# Editing a minibinder against a nuclear transport factor 2 family protein

The target is a nuclear transport factor 2 family protein from Bacteroidota.

Target sequence: MRKFFILALCLAGTASFAQSRNGKTDGQQLVTANKNPNTTADYTAITAVIDGYVEGLRLGDVAKLKKAFHKDAIMYGFMGVGTLEGSVDNLYDFVAKHGPAAGVTSYISILHKTANTAMVLVELEGVSSTENSTDYLSLMYKEGEWKIISKVFHLWKK

Starting binder sequence: MEEVLRKGDLRATVRQERTPTLAKVTILVRDRKTDRILIQIQFTRPISPDEDADLSEEEIWDIVLRRLR

In silico complex, binder last:
């Protein structure tokens, strides 16, 4: 069963090194096209980052949140009768103060991406017992990983 | 398990996975003419262990078409 994937090891290759050229070819095509790609590998990686964000909220786990967000990420949005603006540290402070969103569920829509950037809509239900959220997330691929660079959100009463 | 659904110029690859308490649905939508990905949607919902959790094709297309508008 596992061995089955030896096959998957690859995309193929017998000479193994073929894998390093895939990224170069794919990246070149994506740079020249102003449209969504036709390959799925980055979609899986982006989804994993967003899943980490949602799980961080669900568990009240600031360390998980920090893995999903860039260290210099920003967060701007509307909550109740006011706003929250500035550094993503405000998210970490909010979560540390208010604890887990144990029942939170998510609808994640990856709307558009280039080779190294992405725009994602996340609709969260149950961020608290009384609130839902609409999040617009932008992501960037840098240094081997995808990270959330900005969150613009609107917190709604249920 | 993946299913491939078609409606008009759209093709959706749907994966519906579950644990005892959670169903996860992933839908990747492509334009059939260009093969470009239009959107990927993923969500989870709580379920009970005995619940039949799979969404029907009609429900999948309702979700997709609402997101594409």
């Amino acid at each position: 069963m596992r061995k089955f994937f030896i096959l998957a090891l690859c995309l193929a290759g017998t000479a193994s090194f073929a894998q390093s050229r895939n990224g170069k070819t794919d990246g070149q095509q994506l740079v020249t096209a102003n449209k969504n790609p036709n390959t799925t590998a980055d979609y899986t990686a982006i989804t994993a980052v967003i899943d980490g964000y949602v799980e961080g909220l669900r568990l009240g786990d600031v360390a998980k949140l920090k893995k999903a967000f860039h260290k210099d990420a920003i967060m701007y949005g509307f909550m109740g009768v006011g706003t929250l603006e500035g550094s993503v540290d405000n998210l970490y402070d909010f979560v540390a103060k208010h604890g887990p969103a144990a029942g939170v569920t998510s609808y994640i829509s990856i709307l558009h991406k280039t080779a190294n950037t992405a725009m994602v809509l996340v609709e969260l239900e149950g961020v608290s017992s009384t609130e839902n959220s609409t999040d617009y997330l932008s992501l960037m691929y840098k240094e081997g990983e995808w990270k959330i660079i900005s969150k613009v959100f609107h917190l709604w009463k249920k | 398990m993946e299913e491939v659904l078609r409606k008009g110029d759209l093709r959706a690859t749907v994966r519906q996975e579950r644990t005892p308490t959670l169903a996860k649905v992933t839908i990747l939508v492509r334009d059939r003419k260009t093969d470009r990905i239009l959107i990927q949607i993923q969500f989870t919902r709580p379920i009970s262990p005995d619940e039949d959790a799979d969404l029907s094709e009609e429900e999948i297309w309702d979700i997709v078409l609402r997101r594409l508008r």

Every structure and outcome here is a computed prediction, and none has been measured.

## 1. What does R6E do in the binder's first strand?

The mutant ranks about level with the starting design, which remains the incumbent, or best design so far. Neither arginine nor glutamate holds a steady target contact here, which may be why reversing the charge matters little. Binder I37 stops packing on target P37 at no evident cost.

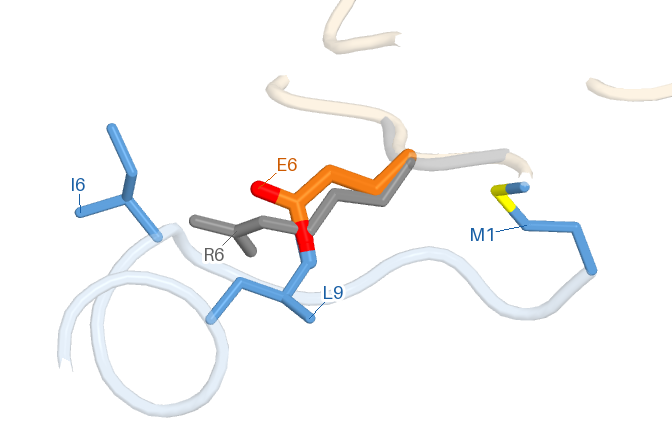
R6E near target M1, I6 and L9, with the old binder overlaid on the new pose, the old side chain gray, the new one orange and target residues blue. Here and below, any dashes link polar atoms that lie close in one sampled model; only those that persist from model to model count as bonds in the text.

## 2. How do I37F, Q40T and Q42N fare together?

They rank worse, and no reliable pose emerges. In the incumbent, loop residue I37 rests on target P37, N38 and Y43. The binder's fourth strand pairs with a target strand, Q40 bonding backbone to backbone with I110 and Q42 with I108. These glutamines also hydrogen-bond to T47 and D51, respectively, on a target helix. Shorter side chains might not reach that far, though the loop edit could equally be responsible.

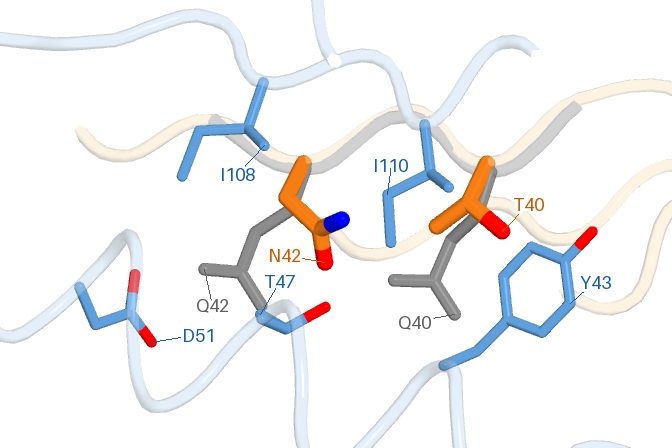
Q40T and Q42N overlaid on the earlier pose, beside target Y43, T47, D51, I108 and I110.

## 3. What about R36H, I37T and F43M?

This mutant also ranks worse, and its placement is uncertain. The original R36 packs against target K35, and F43 against target Y107. Threonine at 37 offers less nonpolar surface than isoleucine, a possible cost that cannot be separated from the other edits.

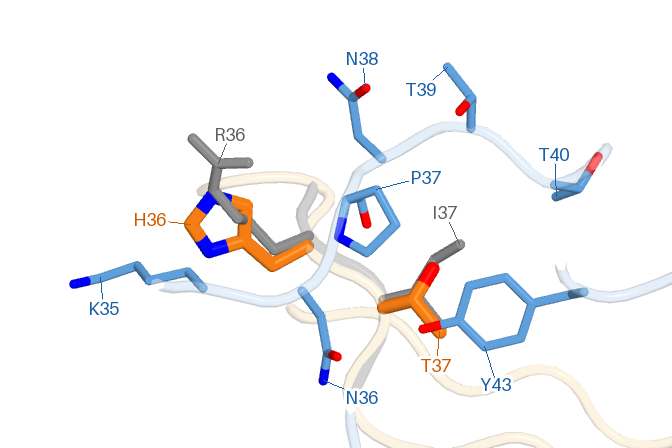
R36H and I37T overlaid on the earlier pose, near target K35, P37, N38 and Y43.

## 4. Does R36N alone make a difference?

The ranking hardly moves, and the incumbent stays. The shorter asparagine only grazes target K35, while R67, on the binder's helix, gains a hydrogen bond to target S109. Either the loop's packing on K35 matters little or the new bond offsets its loss.

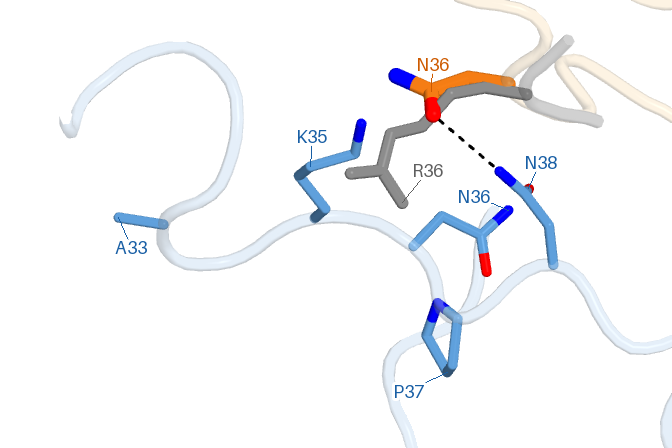
R36N beside target K35, N36, P37 and N38.

## 5. Where do I37M, Q40D and Q42Y lead?

They lead to a worse ranking, with no dependable pose. All three replace binder residues that touch the target. Aspartate at 40 is shorter than glutamine and brings negative charge toward the helix carrying target D51, which may be unfavorable, but no edit is isolated.

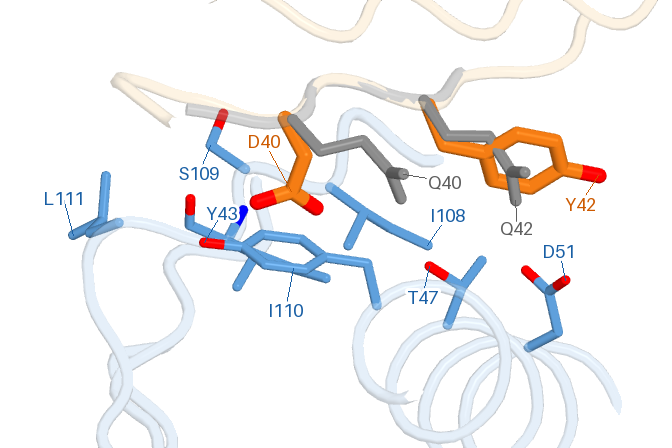
Q40D and Q42Y overlaid on the earlier pose, facing target Y43, T47, D51 and I108.

## 6. What happens with L38I?

It ranks much the same and is not kept. At the start of the binder's fourth strand, leucine brushes target L111, and isoleucine brushes both I110 and L111. Binder R67 again gains a hydrogen bond to target S109. Swapping similar side chains at so marginal a contact seems to matter little.

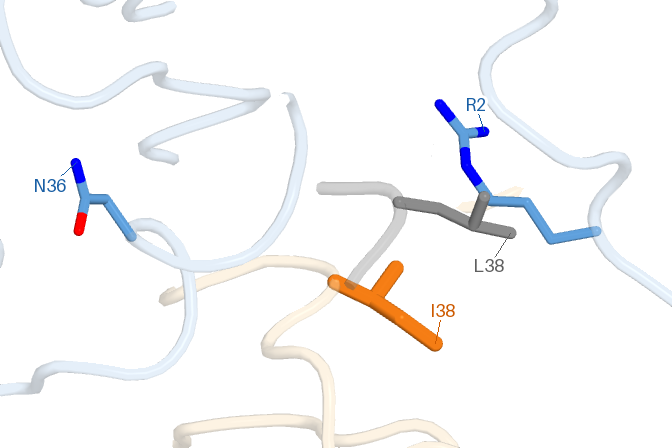
L38I with target R2 and N36.

## 7. What comes of L28G, Q42G and F43W?

The mutant ranks worse and cannot be placed with confidence. Binder L28, in the third strand, has only glancing contact with target T40 and Y43. Glycine at 42 removes the side chain that bonds to target D51, and tryptophan adds bulk beside target Y107. Two glycines could also loosen the binder's sheet.

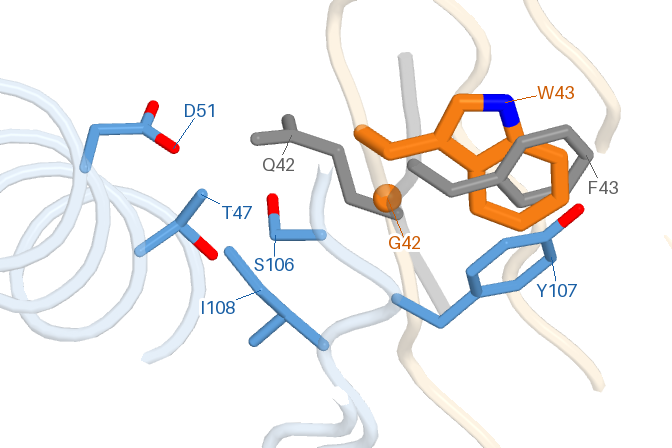
Q42G and F43W overlaid on the earlier pose, near target D51, Y107 and I108.

## 8. How does the binder take R30Y, I37L and R67Y?

It ranks worse, leaving no trustworthy pose. In the incumbent, third-strand R30 hydrogen-bonds to the backbone of target N38, while R67 packs on target Y107 and forms a salt bridge with E123. Uncharged tyrosine cannot supply that bridge, though the cost may also lie at 30 or in the reshaped side chain at 37.

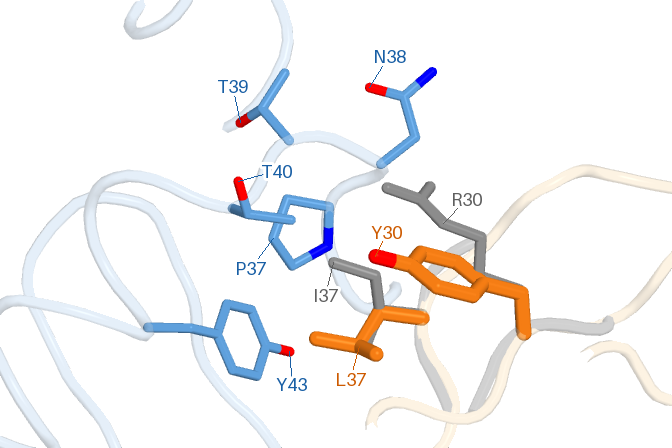
R30Y and I37L overlaid on the earlier pose, near target P37, N38, T40 and Y43.

## 9. What follows from Q40E, Q42E and R45K?

A worse ranking follows, again with an unresolved pose. Glutamate has glutamine's shape but trades its hydrogen-bond-donating amide for a negative charge, so repulsion between binder E42 and target D51 is plausible. The original R45 only skims target T105, making that edit a less obvious cause.

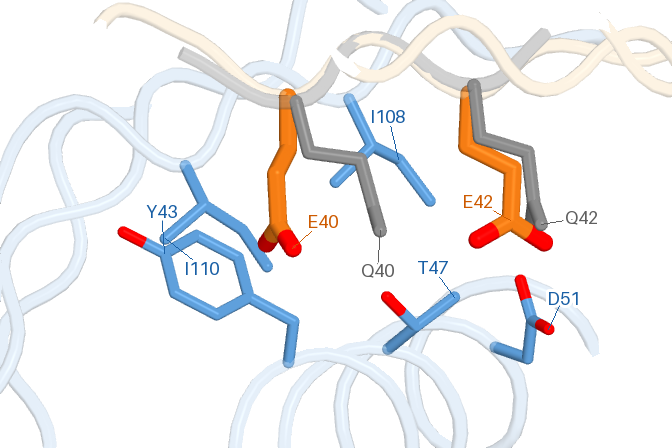
Q40E and Q42E overlaid on the earlier pose, facing target Y43, T47 and D51.

## 10. What does F43G do on its own?

It ranks far better and becomes the incumbent. Phenylalanine packs on target Y107, whereas glycine scarcely touches S106 and Y107. Around it, binder K24 gains a salt bridge with target D51, Q42 packs on target T47 and R45 on target T105, although Q40 loses its packing on target I110. The inference is that the ring keeps the strand from seating well, so even a residue in contact can be an obstacle.

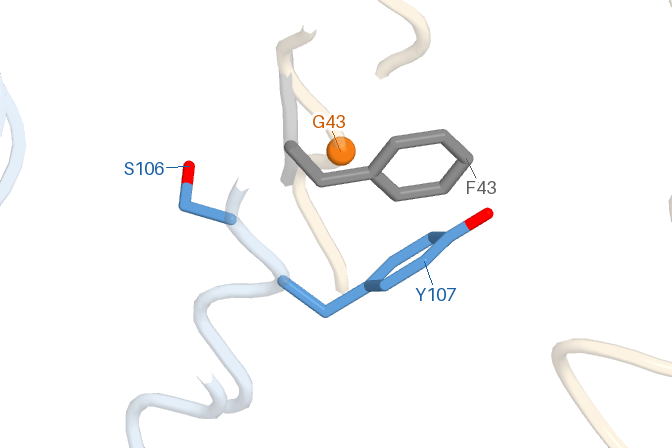
F43G beside target S106 and Y107, with the old binder overlaid on the new pose.

## 11. And if A12G, Q42R and G43V come next?

The mutant ranks better, and all three edits are carried forward. R42 replaces the hydrogen bond to target D51 with a salt bridge and adds packing on I108, keeping the T47 contact and the backbone pairing. Binder K24 loses its own bridge to D51. Valine, compact and well suited to strands, restores packing on target Y107 without a ring's bulk. Position 12 has no steady target contact either way, so the other two edits are the likelier contributors.

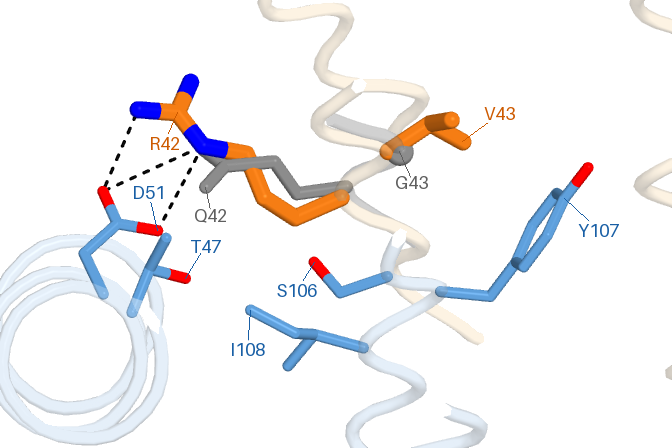
Q42R and G43V with target T47, D51, Y107 and I108.

## 12. How do L22F, Q40M and R67V compare?

They rank far worse than the incumbent. Binder position 22, in the third strand, packs on target R58 with either side chain. M40 keeps the backbone pairing and packs on target Y43 and I110, but loses the hydrogen bond to T47. V67 gives up target Y107 and the E123 salt bridge, only grazing S109 and L111. Binder I41 and P46 gain packing on target S109 and T105, which apparently cannot make up for the losses.

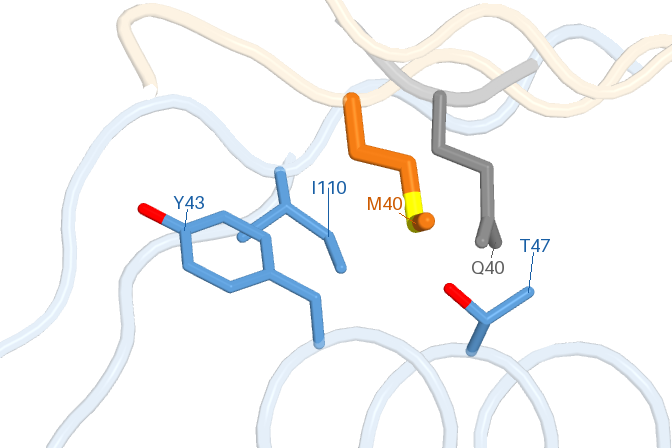
Q40M beside target Y43, T47 and I110.

## 13. What of L22F with Q40N and R45F?

This combination ranks far worse, with no credible pose. Asparagine keeps the amide at 40 but may fall short of target T47. Phenylalanine at 45 puts a rigid ring where a flexible arginine lies against target T105. L22F is shared with the previous mutant, so it cannot be cleared either.

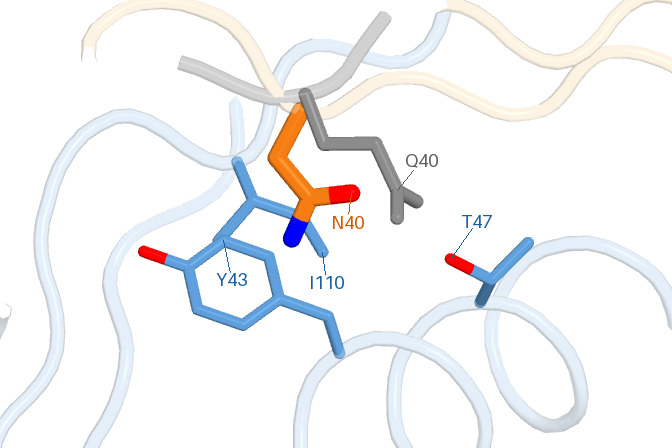
Q40N overlaid on the earlier pose, near target Y43, T47 and I110.

## 14. What do V25A, R42Y and R66K bring?

They rank better, giving a new incumbent. Y42 gives up the salt bridge but packs on target D51 as well as T47 and I108, with the backbone pairing intact. A broad ring may fill this space between target helix and strand well. Binder positions 25 and 66 have no steady target contact before or after, though indirect effects are possible. Tyrosine at 42 also appears in mutant 5, which ranks worse, so its value may depend on the residues around it.

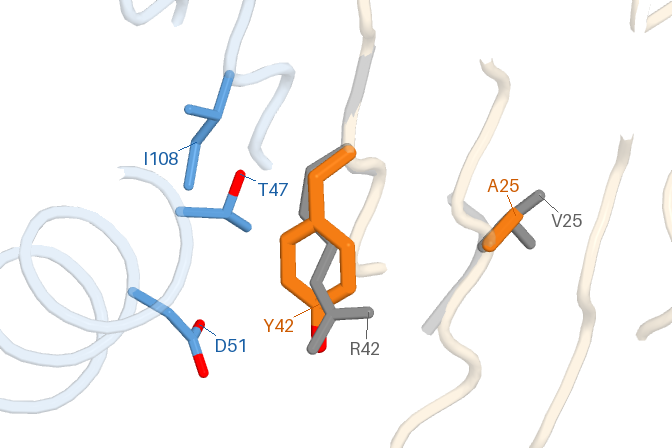
R42Y and V25A, with target T47, D51 and I108.

## 15. What is the effect of L22R, P46A and I63A?

The mutant ranks far worse, and its pose is left in doubt. In the incumbent, L22 lightly touches target E55, P46 nestles against target G103, V104 and T105, and helix residue I63 packs on target Y107. The alanines shrink both packing side chains and remove proline's rigidity, which could explain the drop, although L22R may contribute.

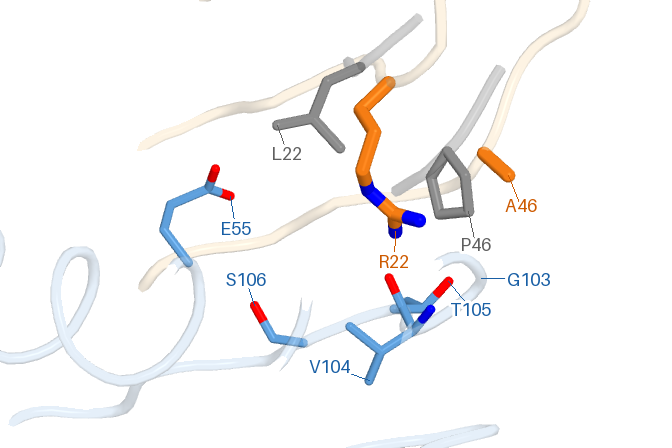
L22R and P46A overlaid on the earlier pose, near target E55, G103, V104 and T105.

## 16. How do L28E, Q40F and I63R turn out?

They rank worse, and the binder shifts on the target. E28 turns a faint contact with target T40 into a hydrogen bond, and binder R30 bonds there too. R63 still packs on target Y107 and adds a backbone hydrogen bond to it, while binder I41 and K66 also gain packing there. However, F40 loses the bond to target T47, and R67 loses both target Y107 and the E123 salt bridge. The new contacts seem a poor trade for these.

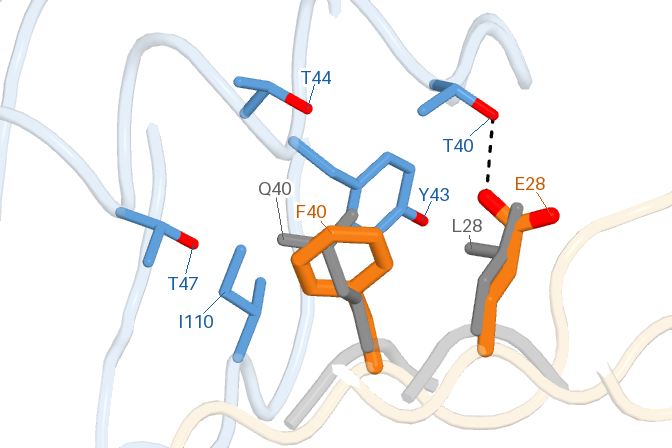
Q40F and L28E near target T40, Y43 and T47, with the old binder overlaid on the new pose.

## What does this target want from a binder?

The best design is mutant 14, which carries A12G, V25A, Q42Y, F43V and R66K. It ranks far better than the start, and its predicted interface is confident.

Final binder sequence: MEEVLRKGDLRGTVRQERTPTLAKATILVRDRKTDRILIQIYVTRPISPDEDADLSEEEIWDIVLKRLR

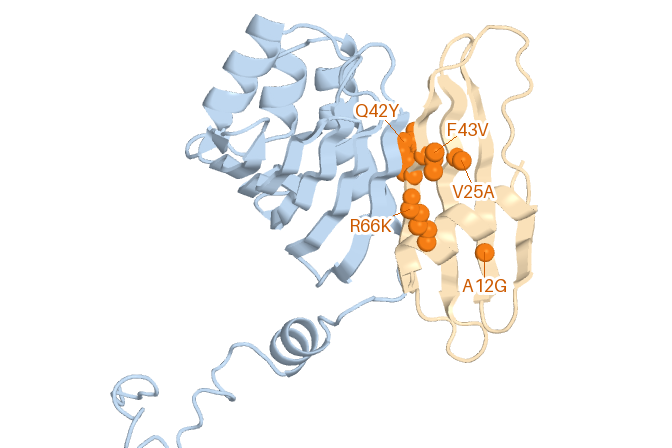
The final complex, with the target pale blue, the binder pale orange and side chains that differ from the start as orange spheres.

The predictions favor a binder strand paired with the target's, with binder positions 40, 42 and 44 making backbone hydrogen bonds to target I110, I108 and S106. Along it they favor glutamine at 40 to reach target T47, a large side chain such as tyrosine or arginine at 42 facing target D51, and a small one such as valine or glycine at 43 beside target Y107.

At one end, the favored design rests binder R45 and P46 against the target's G103 to T105 stretch. At the other, binder R36 and I37 hydrogen-bond to target N36, with nonpolar I37 packing on N38 and Y43. From the binder's helix, I63 and R67 cover target Y107, and R67 supplies a positive charge for target E123.

The clearest thing to avoid is phenylalanine's bulk at 43. The predictions also disfavor mutants that put a negative charge at 40 or 42, or that replace I37, Q40, P46, I63 or R67, though these edits always come with others and their individual costs remain uncertain.